Biochemist: A tryptophan sits in a loop at this site on Salinimonas pullulanase, with a nanobody modelled against it.

The target is: MAGCSSSSVVNQLPGMNSSPSIEFSKLYLRGVFNWWEASAPYRLNEGDEGWYTDIELIADGQPYDFKVSDKVWTPAQTCGAKYQGQHVVALDTVFLVCGSDAQNLQFTPTTTDTYRFTFASASGNEIRLTITRTPD

The starting nanobody is: QVQLVESGGGLVQAGGSLRLSCAASGITFRLYLMAWYRQDPGKQRALVARILLGGKTDYDDSVKGRFTISRDNAKNTVHLQMNSLKPEDTAVYYCNARYYRRYEEYWGQGTQVTVSS

The two are predicted to dock like this:
């Protein structure tokens, strides 16, 4: 929280705590791999490093478009790229925006394998994403 | 030419078991999500069980703990083991295949399951 926020609030705490929080337990990984459906196998699970789900992806040379959201695409609970087609590189941390303007992310696996998508809190209306390979 | 051929239906007493099988041809089977749906007379088909590419499963609440879906990518088959059958499980059961990337969907002809009390 930058010091400038204290000058804008008369009787309230900094506005950062007034934003709707992300309800990770109600989110699903939604993308081309599941026809953008919210189904139980793609629901996020709580783990040591954040909220995750593991999915098998076929490495066919094409990107997978995806977002994370609840069952009904609530804007504040829909998180994705800051611009259309933002590519995620495995092992890198990517910051996602949550809101009605969240765009599709893209991930292109290099091998056919099981991949772990891990989401965690960040500041404001953003969350973090890391994609790792989970060996069988 | 894609074909999904169901077998294993029939008449069974309540509390009994059946194993449905679906043999697929004309597709690269491992690239399809496989499912079983049921249809009651005059109603739309409803999902019973689904198995994803990596083997994760999804079940309708009414069949959890009683039905088990499985797939064999080497034999291009999907199965539904139906245990502890109830009269309300009576329906036509359909095999379904969905491609993993784009909308592309195939259905079998269905197999009748009848559970007598």
């Amino acid at each position: 929280m930058a010091g400038c926020s204290s000058s804008s609030v008369v009787n309230q705490l900094p506005g950062m705590n007034s934003s709707p929080s992300i309800e990770f337990s109600k989110l699903y990984l939604r993308g081309v791999f599941n026809w953008w459906e919210a189904s139980a196998p793609y629901r996020l699970n709580e783990g040591d490093e954040g909220w995750y789900t593991d999915i098998e992806l076929i490495a066919d040379g094409q990107p997978y478009d995806f977002k994370v959201s609840d069952k009904v695409w609530t804007p504040a609970q829909t998180c994705g790229a800051k611009y259309q087609g933002q590519h995620v590189v495995a092992l890198d941390t990517v910051f996602l925006v949550c809101g009605s303007d969240a765009q599709n992310l893209q991930f292109t696996p290099t091998t056919t394998d099981t991949y772990r998508f891990t989401f965690a809190s960040a500041s404001g209306n953003e969350i973090r994403l890391t994609i790792t390979r989970t060996p069988d | 030419q894609v074909q999904l051929v169901e077998s294993g239906g029939g008449l069974v007493q309540a509390g009994g078991s059946l194993r449905l099988s679906c043999a697929a041809s004309g597709i690269t089977f491992r690239l399809y999500l496989m499912a079983w749906y049921r249809q009651d007379p005059g109603k739309q088909r409803a999902l019973v069980a689904r198995i994803l590419l990596g083997g994760k499963t999804d079940y309708d609440d009414s069949v959890k703990g009683r039905f088990t879906i499985s797939r064999d990518n080497a034999k291009n088959t999907v199965h539904l083991q139906m245990n502890s059958l109830k009269p309300e499980d009576t329906a036509v059961y359909y095999c379904n295949a969905r491609y993993y990337r784009r909308y592309e969907e195939y259905w079998g002809q269905g197999t009748q399951v009848t559970v007598s009390s």

How do they meet?

Structural biologist: Numbering each chain sequentially, without an antibody scheme, that tryptophan is target W35. The binder's CDR3 reaches it and target E37, D60 and Y64, while CDR2 covers target P41 and Y42. All structures and outcomes here come from computation, with nothing measured experimentally. Each mutant is compared with the reference, the best design so far.

Biochemist: What does R98L do in CDR3?

Structural biologist: It is predicted to be harmful. Binder R98 lies against target W35 and forms a salt bridge with E37. Leucine is shorter and uncharged, so it presumably gives up that pairing, though the mutant has no reliable pose to inspect.

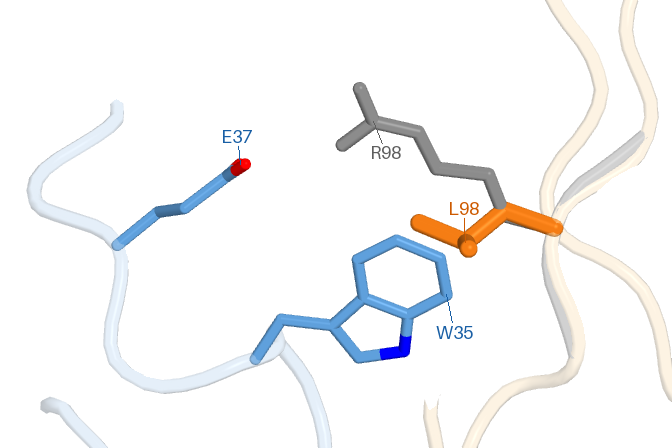
R98L near target W35 and E37, with the old side chain gray, the new one orange and target residues blue. These views use one predicted model apiece and draw its polar contacts as dashes; the text goes by what most predictions agree on, which may be fewer bonds.

Biochemist: And an aromatic ring there, R98Y?

Structural biologist: That scores below the reference too. Tyrosine could in principle stack on target W35, but the model finds no convincing arrangement. Both replacements remove the charge facing target E37, which suggests that it matters.

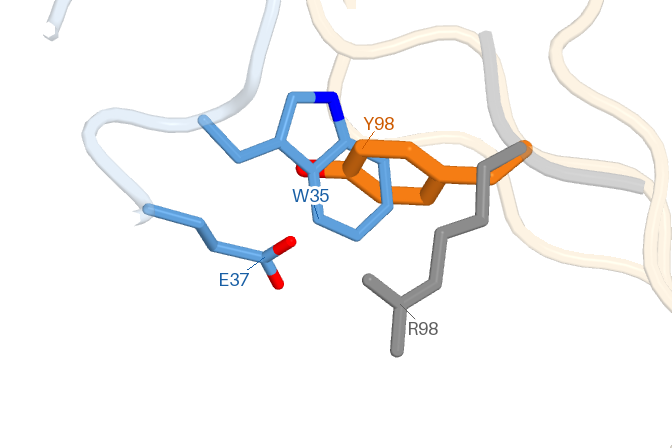
R98Y beside target W35 and E37.

Biochemist: What about D58R in CDR2?

Structural biologist: Predicted binding is reduced. Binder D58 rests against P41 in a target helix. A long, positive side chain might crowd that spot or repel binder R50 and K56, but the mutant's placement is too uncertain to tell.

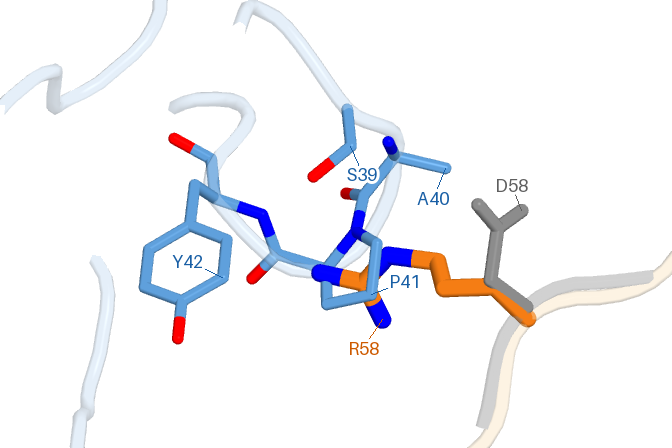
D58R with target S39, A40, P41 and Y42.

Biochemist: How do Y100F and R101Y fare together?

Structural biologist: The mutant is less likely to bind, by the model. In the reference, binder Y100 hydrogen-bonds to target D60, while binder R101 forms a salt bridge with D60 and hydrogen bonds to the backbone of Q62 and P63. The mutations remove both the hydroxyl and the charged group, and no dependable pose emerges. Neither can be blamed alone.

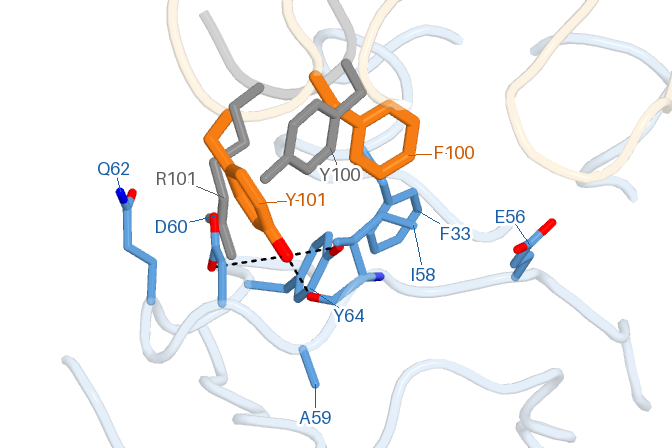
Y100F and R101Y among target residues including I58, D60, Q62 and Y64.

Biochemist: What happens with Y103R?

Structural biologist: Predicted binding is greatly improved, and this becomes the reference. Arginine lies against target W35, as tyrosine did. Binder E105 now touches W35 too, while binder R50 loses its salt bridge to target E37. A positive side chain can attract a tryptophan ring through a cation–pi interaction, which, with the added packing, may explain the gain.

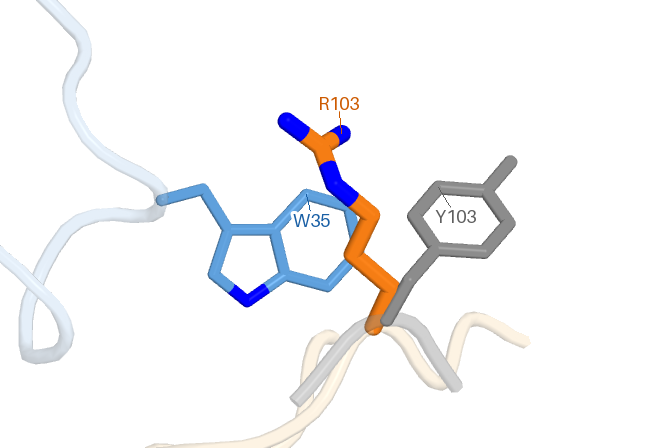
Y103R beside target W35.

Biochemist: With R103 in place, what does Y100L do?

Structural biologist: It scores far below the new reference. Binder Y100 touches target I58 and hydrogen-bonds to D60. Leucine is hydrophobic but lacks the reach and hydroxyl to do both. That is an inference, since the model cannot place this mutant with confidence.

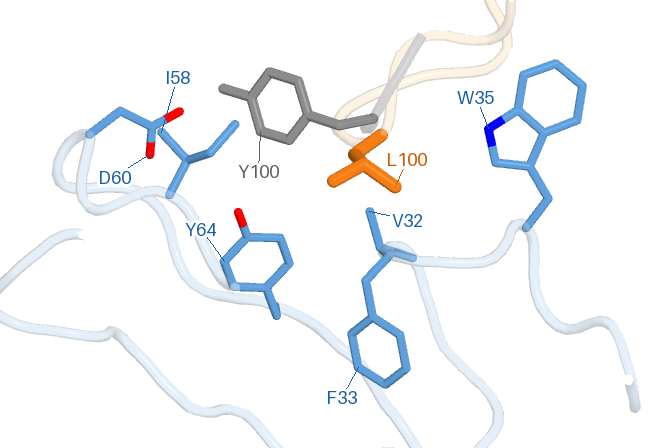
Y100L amid target residues including W35, I58, D60 and Y64.

Biochemist: And L33F in CDR1, combined with R101Q?

Structural biologist: The pair is predicted to be very harmful. Binder L33 only grazes target Y42, whereas binder R101 pairs with target D60, hydrogen-bonds to the nearby backbone and lies against V32 and Y64. Losing that network to neutral glutamine is a plausible cause, but there is no trustworthy pose, and the bulkier phenylalanine could contribute.

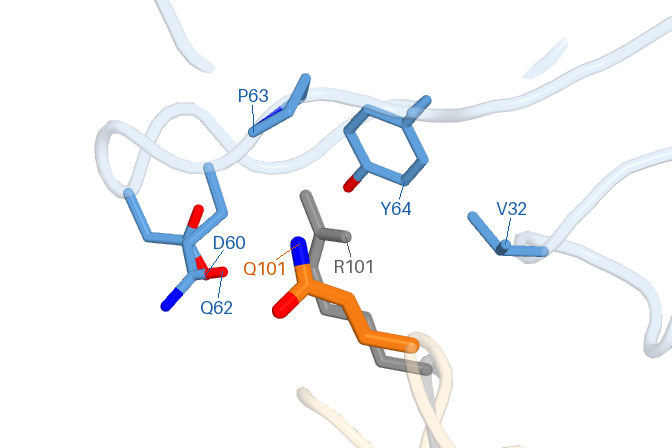
R101Q with target V32, D60, Q62, P63 and Y64.

Biochemist: What if CDR2 gains a side chain through G54Y?

Structural biologist: Predicted binding is sharply reduced. Binder G54 makes only slight contact with target E56. Tyrosine adds a backbone hydrogen bond to E56 and packing against E56 and T112, so the contacts don't explain the loss. Perhaps the loop needs a backbone shape that glycine adopts most easily.

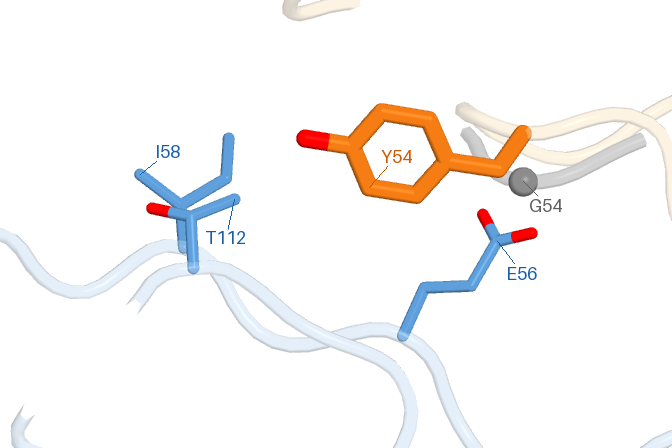
G54Y near target E56, I58 and T112.

Biochemist: How about L52T, in the same loop?

Structural biologist: It scores far below the reference. Threonine still meets target P41 and Y42, binder R50 regains its salt bridge to target E37, and binder D58 picks up target A40. Those contacts offer no clear cause, though a smaller, more polar side chain may cover the two rings less well than leucine.

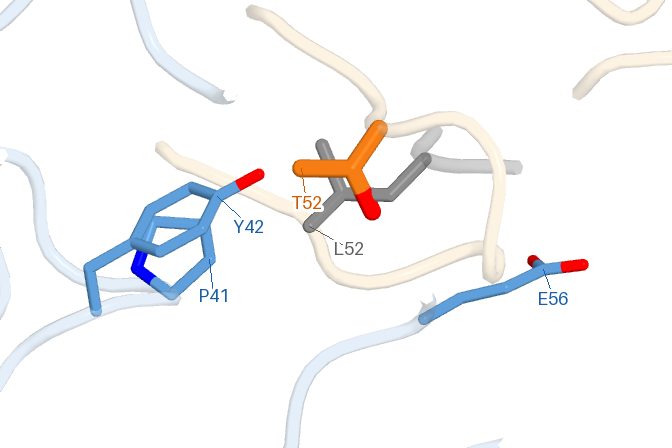
L52T with target P41, Y42 and E56.

Biochemist: What does G54R give?

Structural biologist: A mutant much less likely to bind, by the model. Where glycine hardly reached target E56, arginine rests against it, makes a backbone hydrogen bond to it and forms a salt bridge with target D113. Two different large residues thus add contacts yet fare worse, again hinting at a need for glycine's small size or flexibility.

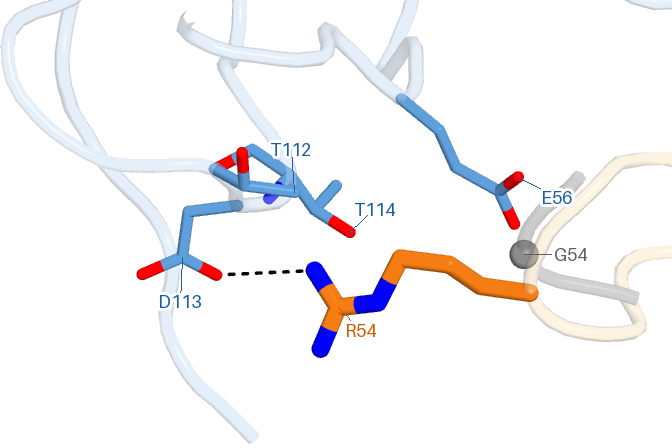
G54R near target E56, T112, D113 and T114.

Biochemist: And L52K?

Structural biologist: It is predicted to be very harmful. Lysine brings a charge to where leucine covers target P41 and Y42, and the mutant has no settled pose. Together with the threonine result, this suggests that the patch prefers a hydrophobic partner.

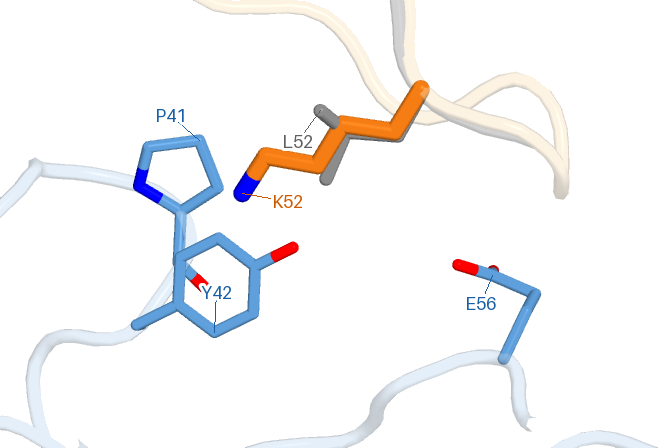
L52K beside target P41, Y42 and E56.

Biochemist: What about T28S with L33E, both in CDR1?

Structural biologist: Predicted binding is improved, and both mutations enter the reference. Binder position 28 has no lasting contact with the target before or after, and position 33 gives up its faint touch on target Y42. The contacts don't account for the gain, and neither mutation can be credited separately.

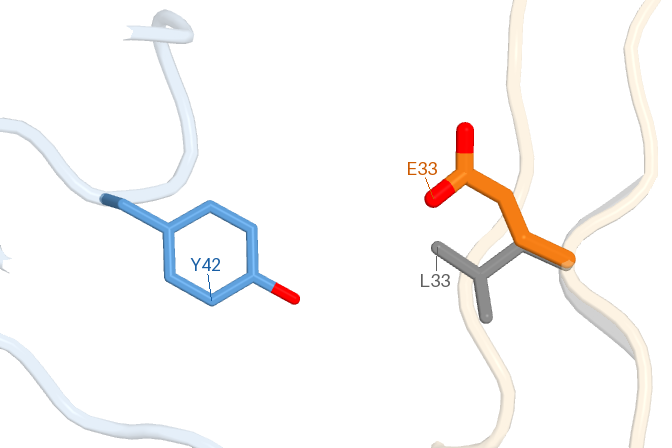
L33E with target Y42.

Biochemist: On that background, how does Y99H fare?

Structural biologist: It is predicted to be helpful and is carried forward. Binder Y99 made a backbone hydrogen bond to target W35, whereas histidine only brushes that residue. With less direct contact, the reason for the improvement is unclear.

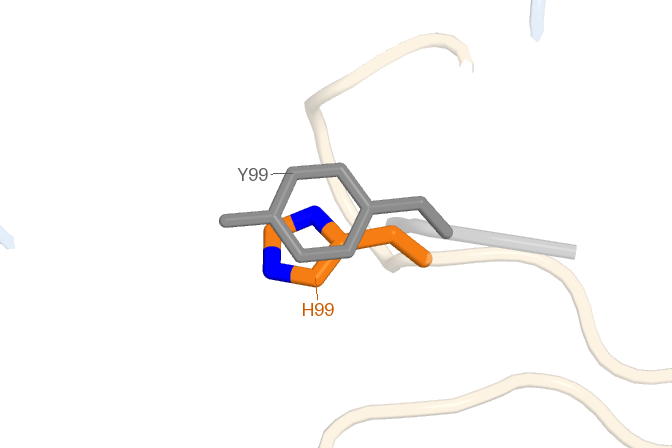
A close view of Y99H in the binder.

Biochemist: What does D58G do?

Structural biologist: Predicted binding is essentially unchanged, so the reference keeps D58. Glycine loses most of the contact with target P41. Binder R50 trades its salt bridge to target E37, present again in this reference, for contacts with S39 and P41, and binder E33 hydrogen-bonds to target Y42. Binder Y100 and R101 each lose some packing. These shifts may roughly cancel.

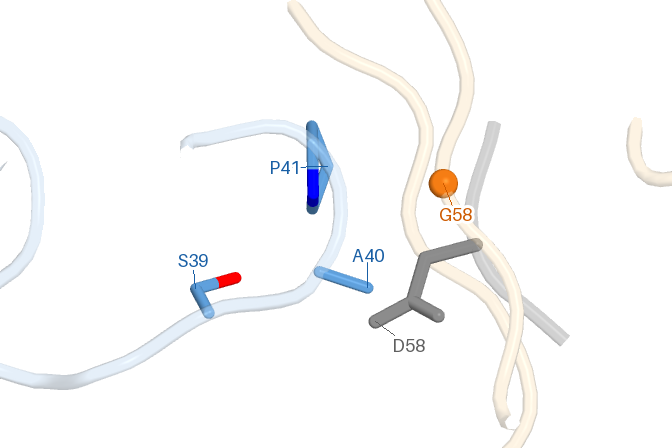
D58G near target S39, A40 and P41.

Biochemist: And a larger ring, Y100W?

Structural biologist: It scores far below the reference. Tryptophan keeps the packing against target I58, D60 and Y64 but loses the hydrogen bond to D60. Binder K56 also loses hydrogen bonds to target T53 and the P41 backbone. Every replacement at position 100 lacks tyrosine's hydroxyl, which suggests that group matters, and the bigger ring may also shift the binder.

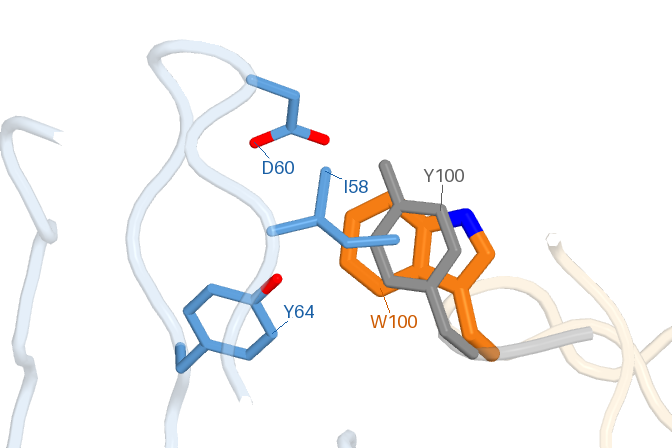
Y100W with target I58, D60 and Y64.

Biochemist: Which design comes out best overall?

Structural biologist: The one carrying T28S, L33E, Y99H and Y103R. It scores far above the start and has a confidently predicted interface.

Its sequence is: QVQLVESGGGLVQAGGSLRLSCAASGISFRLYEMAWYRQDPGKQRALVARILLGGKTDYDDSVKGRFTISRDNAKNTVHLQMNSLKPEDTAVYYCNARHYRRREEYWGQGTQVTVSS

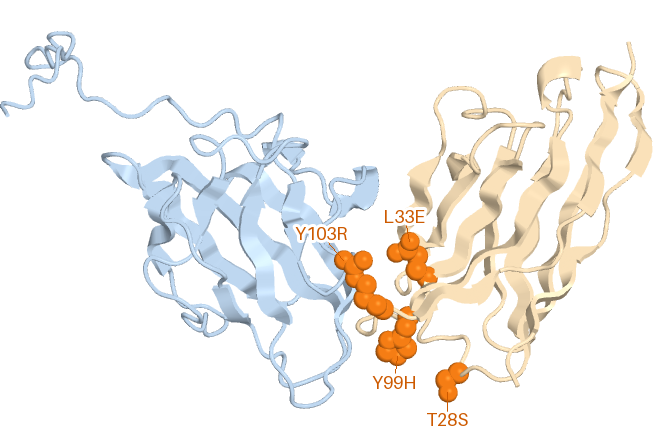
The final complex, with the target pale blue, the binder pale orange and side chains that differ from the start as orange spheres.

Biochemist: So what does this target want from a binder?

Structural biologist: The predictions favor arginines around target W35: binder R103, supported by E105, and R98, which also pairs with target E37. Around target D60 and Y64, they favor tyrosine at binder position 100, offering both a ring and a hydrogen bond, and probably arginine at 101, though that is never changed alone. In CDR2, they favor hydrophobic L52 over target P41 and Y42, and glycine at binder position 54. Binder L31 and L53 cover target I58, and binder K56 supplies hydrogen bonds, but these are untested.

The changes to avoid in the binder, by the model, are removing the charge at 98, replacing Y100, and putting polar residues at 52, bulky ones at 54 or arginine at 58. Extra contacts alone do not ensure better predicted binding.